# Side-chain edits in a nanobody against a LAMTOR5 homolog

The target was the Ragulator complex protein LAMTOR5 homolog from Dictyostelia, or possibly one domain of it: MDKQLADTFTQLSQQNGVVGYCCVDESGLCLKAHGNKQSSNAGFYKSLLDKSKFLTQSGEPANIVIETDTANIFIQQNDKITLSVSKLP

The starting binder was a nanobody (VHH) of 118 residues: QGQLVESGGGLVQPGGSLRLSCADAGDYFVLNPMAWYRQAPGKERELVANIHILGGTTYADFVKGRFTISRDNAKSTLYLQMNSLKPEDTAMYYCARGDFLGSGRRYWGQGTRVTVSA

In silico complex, binder last:
Amino acid sequence: MDKQLADTFTQLSQQNGVVGYCCVDESGLCLKAHGNKQSSNAGFYKSLLDKSKFLTQSGEPANIVIETDTANIFIQQNDKITLSVSKLP
Amino acid sequence: QGQLVESGGGLVQPGGSLRLSCADAGDYFVLNPMAWYRQAPGKERELVANIHILGGTTYADFVKGRFTISRDNAKSTLYLQMNSLKPEDTAMYYCARGDFLGSGRRYWGQGTRVTVSA
């Protein structure tokens, strides 16, 4: 987990078009916020994923993409860690 | 971009082992979930194992305990270690890659054949 997470952050920092990311633990605590992301928003990303569990047949969280005029926001949860990434369209 | 190349298939006796490899020539290996699927003649393609971008793994019921999915980020390579092989494992094995920062489209390799027979 820690090595894979570190590798993920390294690759995100090298990814063209990524303008920010935020990583949130199972309690809703921000583990890392970078770029255009604020740590105070950590709970919003986790809450979206938690609520999406009620919409899936399996009870697993959905993968969420929020498309805006200025960025696409990709949100996933794996092993109770929530990752949000903003990328230019 | 996104080309996947499987290798490591072959003919093996029941009880034997094989290690499948899937090299990903794409730029974003670490950021993409990956999986192995298989398709036996006359059957539908079925999931064997998944590995998620943060490292979590899941396995189909028929393979738990015998197969292990793993990845080597430095080599951009996905692996499937297959032990205790049975004739029922005979199939074409496919590597699949998701696209976390894109459309959610799934990319497939051409497959590697595994044949388990005496």
């Amino acid at each position: 987990m820690d090595k894979q997470l570190a590798d993920t952050f390294t690759q995100l920092s090298q990814q063209n078009g990524v303008v920010g990311y935020c990583c949130v633990d199972e309690s809703g605590l921000c583990l890392k916020a970078h770029g255009n992301k604020q740590s105070s928003n950590a709970g919003f990303y986790k809450s979206l994923l938690d609520k999406s569990k009620f919409l899936t047949q399996s009870g697993e969280p959905a993968n969420i993409v929020i498309e805006t005029d200025t960025a696409n926001i990709f949100i996933q949860q794996n092993d109770k860690i929530t990752l949000s990434v903003s990328k230019l369209p | 971009q996104g080309q996947l190349v499987e290798s490591g298939g072959g003919l093996v006796q029941p009880g034997g082992s094989l290690r499948l490899s899937c090299a990903d020539a794409g730029d974003y290996f670490v950021l993409n979930p990956m999986a192995w699927y298989r398709q036996a003649p006359g059957k539908e393609r079925e999931l064997v194992a998944n590995i998620h971008i943060l490292g979590g793994t899941t396995y189909a019921d028929f393979v738990k305990g015998r197969f292990t999915i793993s990845r080597d980020n430095a080599k951009s390579t996905l692996y499937l270690q297959m032990n205790s092989l049975k004739p029922e494992d005979t199939a074409m094995y496919y590597c699949a890659r998701g696209d976390f920062l894109g459309s959610g489209r799934r990319y497939w390799g051409q497959g590697t054949r595994v044949t388990v027979s005496a």

Numbering runs sequentially along each chain and follows no antibody scheme. On the target, the site combined a helical face (Thr8, Gln11, Leu12), the loop residue Gln15, and a largely hydrophobic strand surface (Phe74, Gln76, Asn78, Ile81, Leu83, Val85). The nanobody set CDR1 against the helix, CDR2 near Asn78 and Ile81, and CDR3 across the strands.

Each trial made one edit to the parent, meaning the best design up to that point. All structures and outcomes here were computed, and none was confirmed by experiment.

## Trial 1: Thr58→Lys

Thr58, in the binder's CDR2, had no consistent contact with the target. For this binder, Thr58→Lys was predicted to help binding. The lysine formed a salt bridge with target Glu60, probably because it had the reach and positive charge that threonine lacked. The edit was carried forward.

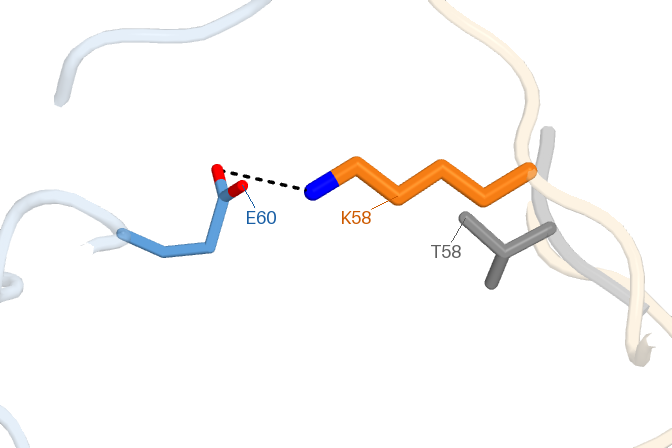
Thr58→Lys beside target Glu60, with the old side chain in gray, the new one in orange and the target in blue. Only one of the repeated predictions is pictured each time, with dashes for its possible hydrogen bonds; only those that persist from model to model count as bonds in the text.

## Trial 2: Leu54→Gln

Leu54 in CDR2 nestled among target Leu5, Asn78, Ile81 and Leu83. With Leu54→Gln, predicted binding suffered badly, and the parent stayed. The variant could not be placed reliably on the target, so there were no new contacts to read. A polar amide presumably made a poor substitute in such greasy surroundings.

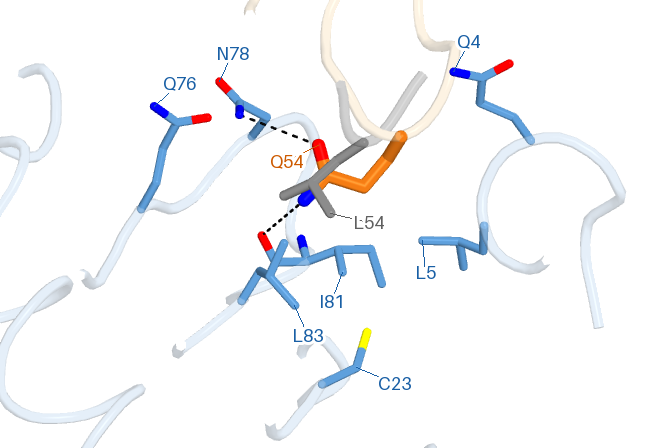
Leu54→Gln among target Gln4, Leu5, Cys23, Gln76, Asn78, Ile81 and Leu83.

## Trial 3: Ile53→Val

Ile53 in CDR2 made backbone hydrogen bonds to target Gln4 and Thr8. Ile53→Val left the nanobody a weaker predicted binder and was not kept. Valine preserved those bonds, so the contacts did not explain the loss. The missing methyl group may have filled space that helped seat the loop.

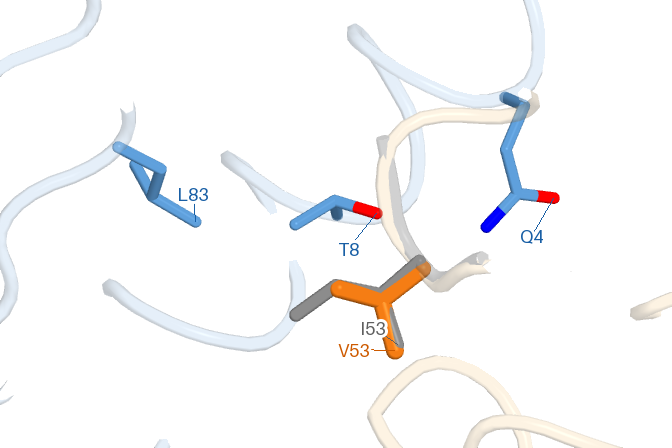
Ile53→Val with target Gln4, Thr8 and Leu83.

## Trial 4: Phe100→Gln

Phe100 in CDR3 lay across target Phe74, Gln76, Leu83 and Val85. Of the parent and the Phe100→Gln variant, the better predicted binder was the parent, by a wide margin. No dependable arrangement of the complex emerged for the variant. Glutamine probably could not cover the nonpolar strand surface as the aromatic ring had.

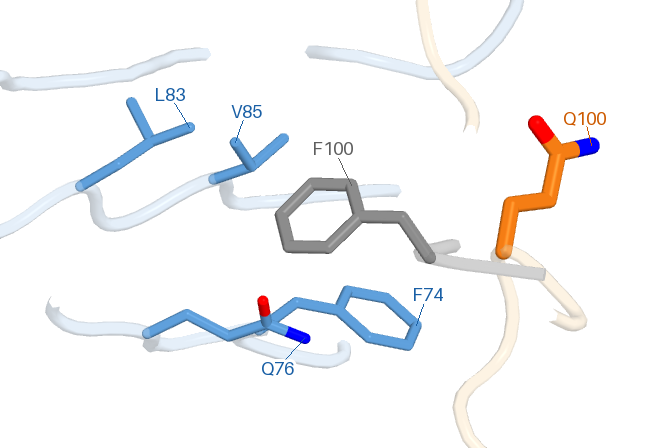
Phe100→Gln, with the variant laid onto the parent's pose, beside target Phe74, Gln76, Leu83 and Val85.

## Trial 5: Val30→Leu

Val30 in CDR1 rested against target Asp7 and Gln11 and made a backbone hydrogen bond to Gln4. Once the binder acquired Val30→Leu, the complex was expected to be much less stable, so valine stayed. The variant's position on the target was uncertain. Since leucine is also hydrophobic, the likelier problem was size or shape, with little room to spare against the helix.

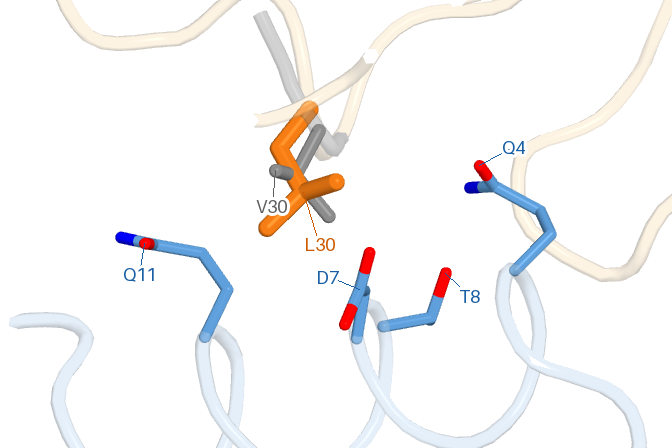
Val30→Leu, with the variant laid onto the parent's pose, beside target Gln4, Asp7, Thr8 and Gln11.

## Trial 6: Tyr28→Asn

Tyr28 in CDR1 leaned on target Gln15. The Tyr28→Asn variant was predicted to bind better and became the parent. Asparagine hydrogen-bonded to target Gln11 and Gln15, which suggested that these glutamines were better served by a short polar partner than by a bulky ring.

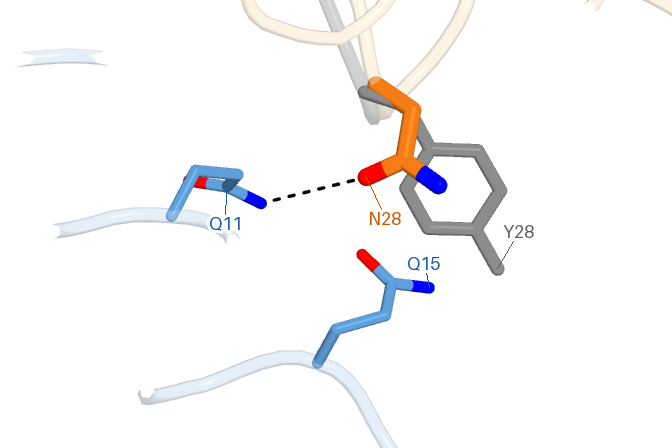
Tyr28→Asn with target Gln11 and Gln15.

## Trial 7: Lys58→Arg

In the model of this parent, the binder's Lys58 only grazed target Glu60. Here Lys58→Arg was computed to be roughly neutral for binding, and lysine was retained. Arginine's contact with Glu60 was similarly marginal. Either positive side chain seemed to serve, perhaps because the attraction did not require one fixed geometry.

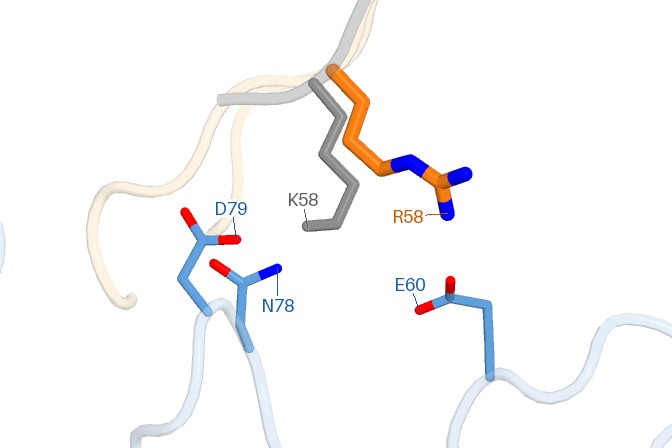
Lys58→Arg with target Glu60, Asn78 and Asp79.

## Trial 8: Gly55→Asn

Gly55 in CDR2 brushed target Asp2, Gln4 and Asn78. With Gly55→Asn, modelled binding suffered severely, and the edit was discarded. Asparagine pressed against target Gln4, while hydrogen bonds disappeared between the binder's Val30 backbone and Gln4, and between binder His52 and target Gln76. The loop may have needed glycine's small size or backbone freedom to keep nearby contacts aligned.

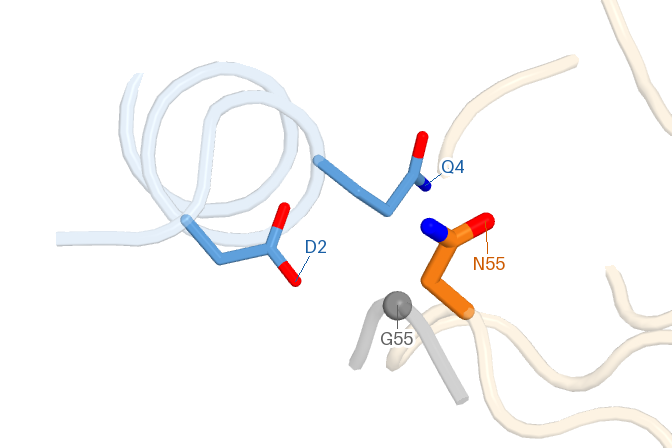
Gly55→Asn with target Asp2 and Gln4.

## Trial 9: Ile53→Thr

The binder's Ile53 still held target Gln4 and Thr8 through backbone hydrogen bonds. Ile53→Thr left the nanobody a weaker binder in the prediction, so the parent stood. The bonds survived, but binder Phe100 lost contact with target Phe74. Threonine, like valine, is smaller than isoleucine, and the reduced bulk may have altered how the binder sat.

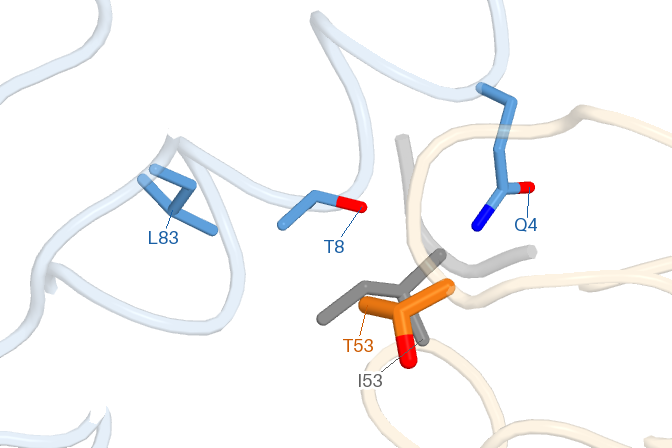
Ile53→Thr with target Gln4, Thr8 and Leu83.

## Trial 10: Leu101→Trp

Leu101 in CDR3 touched target Gln15, Phe74 and Val85. Between the parent and the Leu101→Trp variant, the better predicted binder was the variant, which was carried forward. Tryptophan kept those contacts and also reached target Leu12, Val18 and Lys87. Its broad indole apparently spanned a surface between helix and strands that leucine had only partly covered.

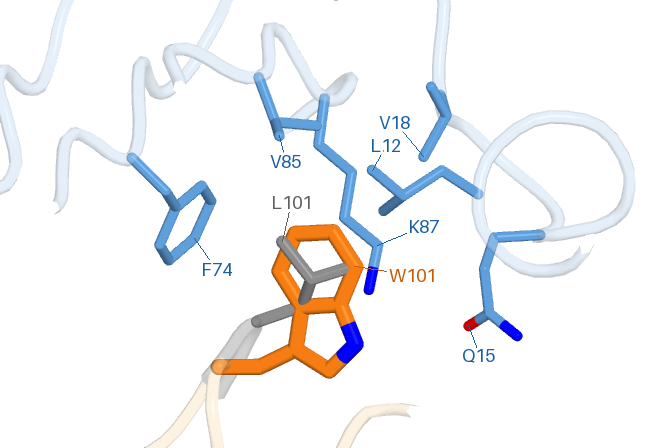
Leu101→Trp among target Leu12, Gln15, Val18, Phe74, Val85 and Lys87.

## Trial 11: Trp101→Ile

The binder's Trp101 now lay against target Leu12, Gln15, Val18, Phe74, Val85 and Lys87. With Trp101→Ile in the binder, the complex was expected to be less stable, and tryptophan stayed. Isoleucine reached only Gln15, Phe74 and Val85, as leucine had. Elsewhere, binder Ile53 gained packing against target Thr8, and framework Arg71 lost its packing against target Gln4. Both aliphatic side chains seemed too small for this patch.

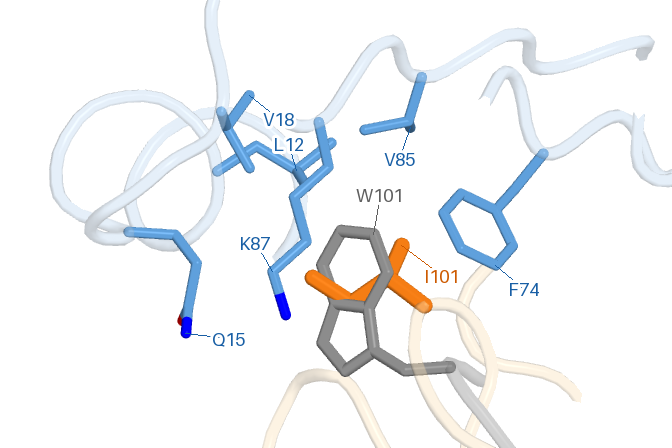
Trp101→Ile among target Leu12, Gln15, Val18, Phe74, Val85 and Lys87.

## Trial 12: Ser103→Pro

Ser103 in CDR3 had no lasting partner on the target. The Ser103→Pro variant bound better in the prediction and took over as parent. Proline settled against target Asn63 and Val65, and binder Leu54 picked up target Gln77. The ring probably supplied useful nonpolar surface, and it may also have stiffened CDR3.

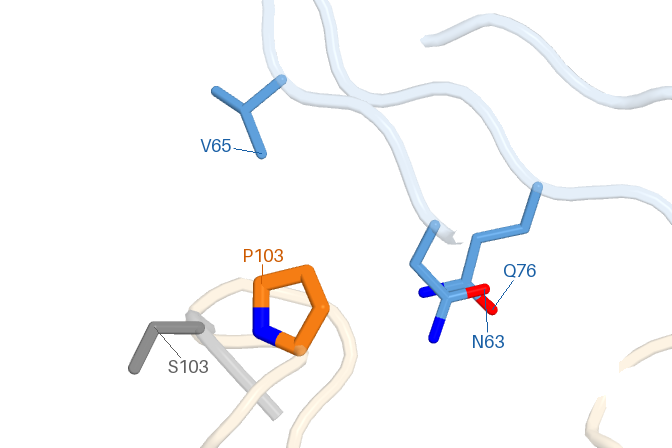
Ser103→Pro, with the old binder laid onto the new pose, beside target Asn63, Val65 and Gln76.

## Trial 13: Val30→Arg

The binder's Val30 sat against target Asp7 and Gln11, with its backbone bonded to Gln4. For this binder, Val30→Arg was predicted to hinder binding greatly, and it was dropped. Arginine formed a salt bridge with Asp7 and still touched Gln11, but the backbone bond was gone.

The binder also lost the hydrogen bond from Asn28 to target Gln11, and the packing of Leu31 against target Thr8 and of Leu54 against target Gln77, although its Ile53 gained packing against target Thr8 and Leu83. As with leucine, a larger side chain probably did not fit, even with a complementary charge.

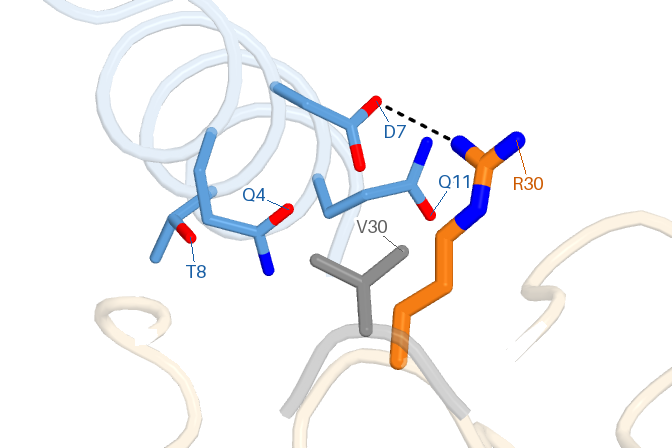
Val30→Arg with target Gln4, Asp7, Thr8 and Gln11.

## Trial 14: Lys58→Glu

In this parent, Lys58 made a salt bridge with target Glu60. Under Lys58→Glu, predicted binding suffered heavily, so lysine remained. Glutamate found no regular partner, binder Leu54 lost target Gln77, and framework Arg71 lost its hydrogen bond and packing with target Gln4. Repulsion from Glu60 was the likely cause, consistent with lysine and arginine faring alike.

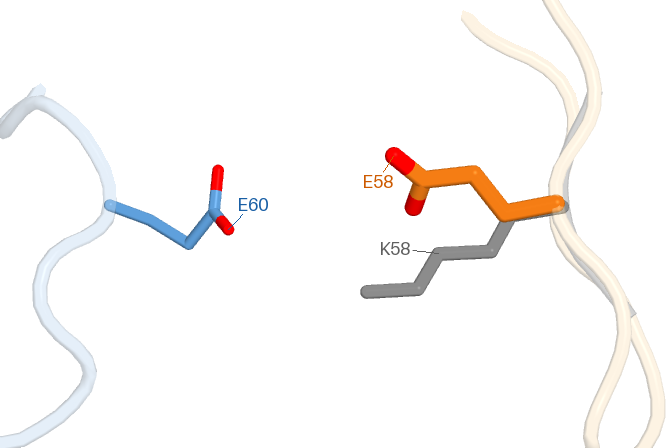
Lys58→Glu beside target Glu60.

## Trial 15: Asn28→Asp

Asn28 in CDR1 hydrogen-bonded to target Gln11 and Gln15. Asn28→Asp left the nanobody about as good a predicted binder, and the parent was retained. Aspartate bonded to the same glutamines, though binder Leu31 slipped off target Thr8. A short hydrogen-bonding side chain seemed sufficient, whether neutral or negative.

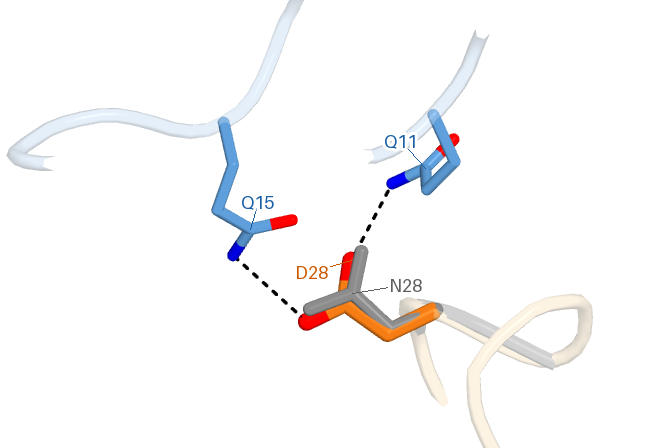
Asn28→Asp with target Gln11 and Gln15.

## Trial 16: His52→Gly

His52 in CDR2 hydrogen-bonded to target Gln76 and lay against Asn78. Of the parent and the His52→Gly variant, the parent was by far the better predicted binder. Glycine kept only a glancing contact with Asn78. Binder Leu31 and Leu54 came away from target Thr8 and Gln77, respectively, and framework Arg71 lost its hydrogen bond to target Gln4. The imidazole probably both gripped the strand and braced the surrounding interface.

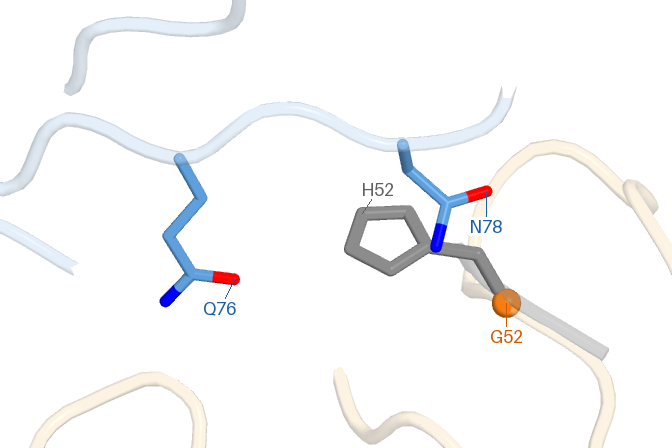
His52→Gly with target Gln76 and Asn78.

## Trial 17: Ile53→Val

Ile53→Val was tried again, on a parent that had since gained Asn28, Trp101 and Pro103. Its Ile53 still made backbone hydrogen bonds to target Gln4 and Thr8. With valine in the binder, the complex was expected to be much less stable, and isoleucine stayed.

The backbone bonds again persisted. Binder Phe100 gained a backbone hydrogen bond to target Gln76 but lost target Phe74, binder Leu54 lost target Gln77, and framework Arg71 no longer hydrogen-bonded to target Gln4. Reduced bulk may have shifted the binder's seating, at a greater cost in this parent than in the earlier one.

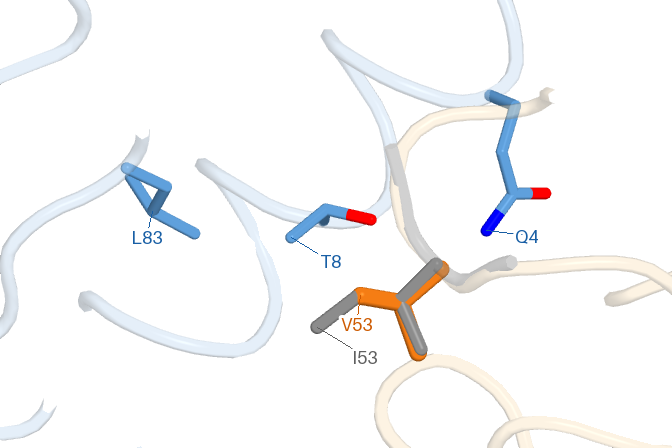
Ile53→Val with target Gln4, Thr8 and Leu83.

## The best design

The best design was the one made in trial 12, which carried Tyr28→Asn + Thr58→Lys + Leu101→Trp + Ser103→Pro. It was predicted to bind far better than the start, and its interface was modelled with confidence.

Its sequence was: QGQLVESGGGLVQPGGSLRLSCADAGDNFVLNPMAWYRQAPGKERELVANIHILGGTKYADFVKGRFTISRDNAKSTLYLQMNSLKPEDTAMYYCARGDFWGPGRRYWGQGTRVTVSA

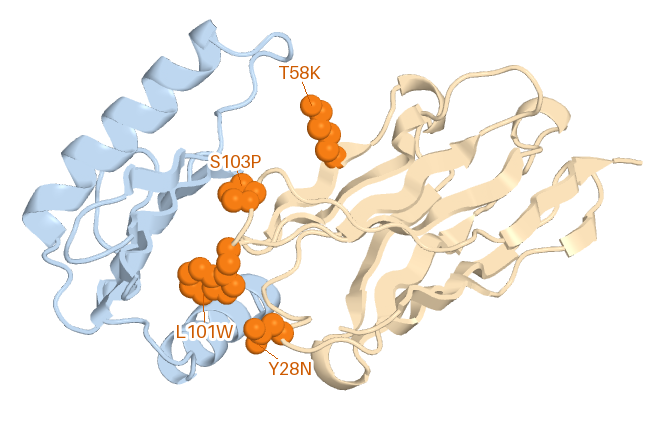
The whole final complex, with the target in pale blue, the binder in pale orange and the side chains that differ from the start as orange spheres.

## What this target wants from a binder

The predictions favored hydrophobic cover over the target's strands and their junction with the helix. On the binder, that meant leucine at 54, phenylalanine at 100 and a broad tryptophan at 101, with proline at 103 extending the contact to target Asn63 and Val65.

Around that core, they favored matched polar groups: asparagine or aspartate at binder position 28 for target Gln11 and Gln15, histidine at 52 for target Gln76, and lysine or arginine at 58 for target Glu60. Close fit appeared to matter at the binder's Val30, Ile53 and Gly55. Its Leu31, Gly56 and framework Arg71 and Asn73 also contacted the target, but were never varied.

The predictions disfavored glutamine at binder positions 54 and 100, smaller side chains at 53 and 101, added bulk at 30 and 55, removal of the side chain at 52, and negative charge at 58. A new contact, even a salt bridge, did not improve predicted binding when the hydrogen bonds around it were lost.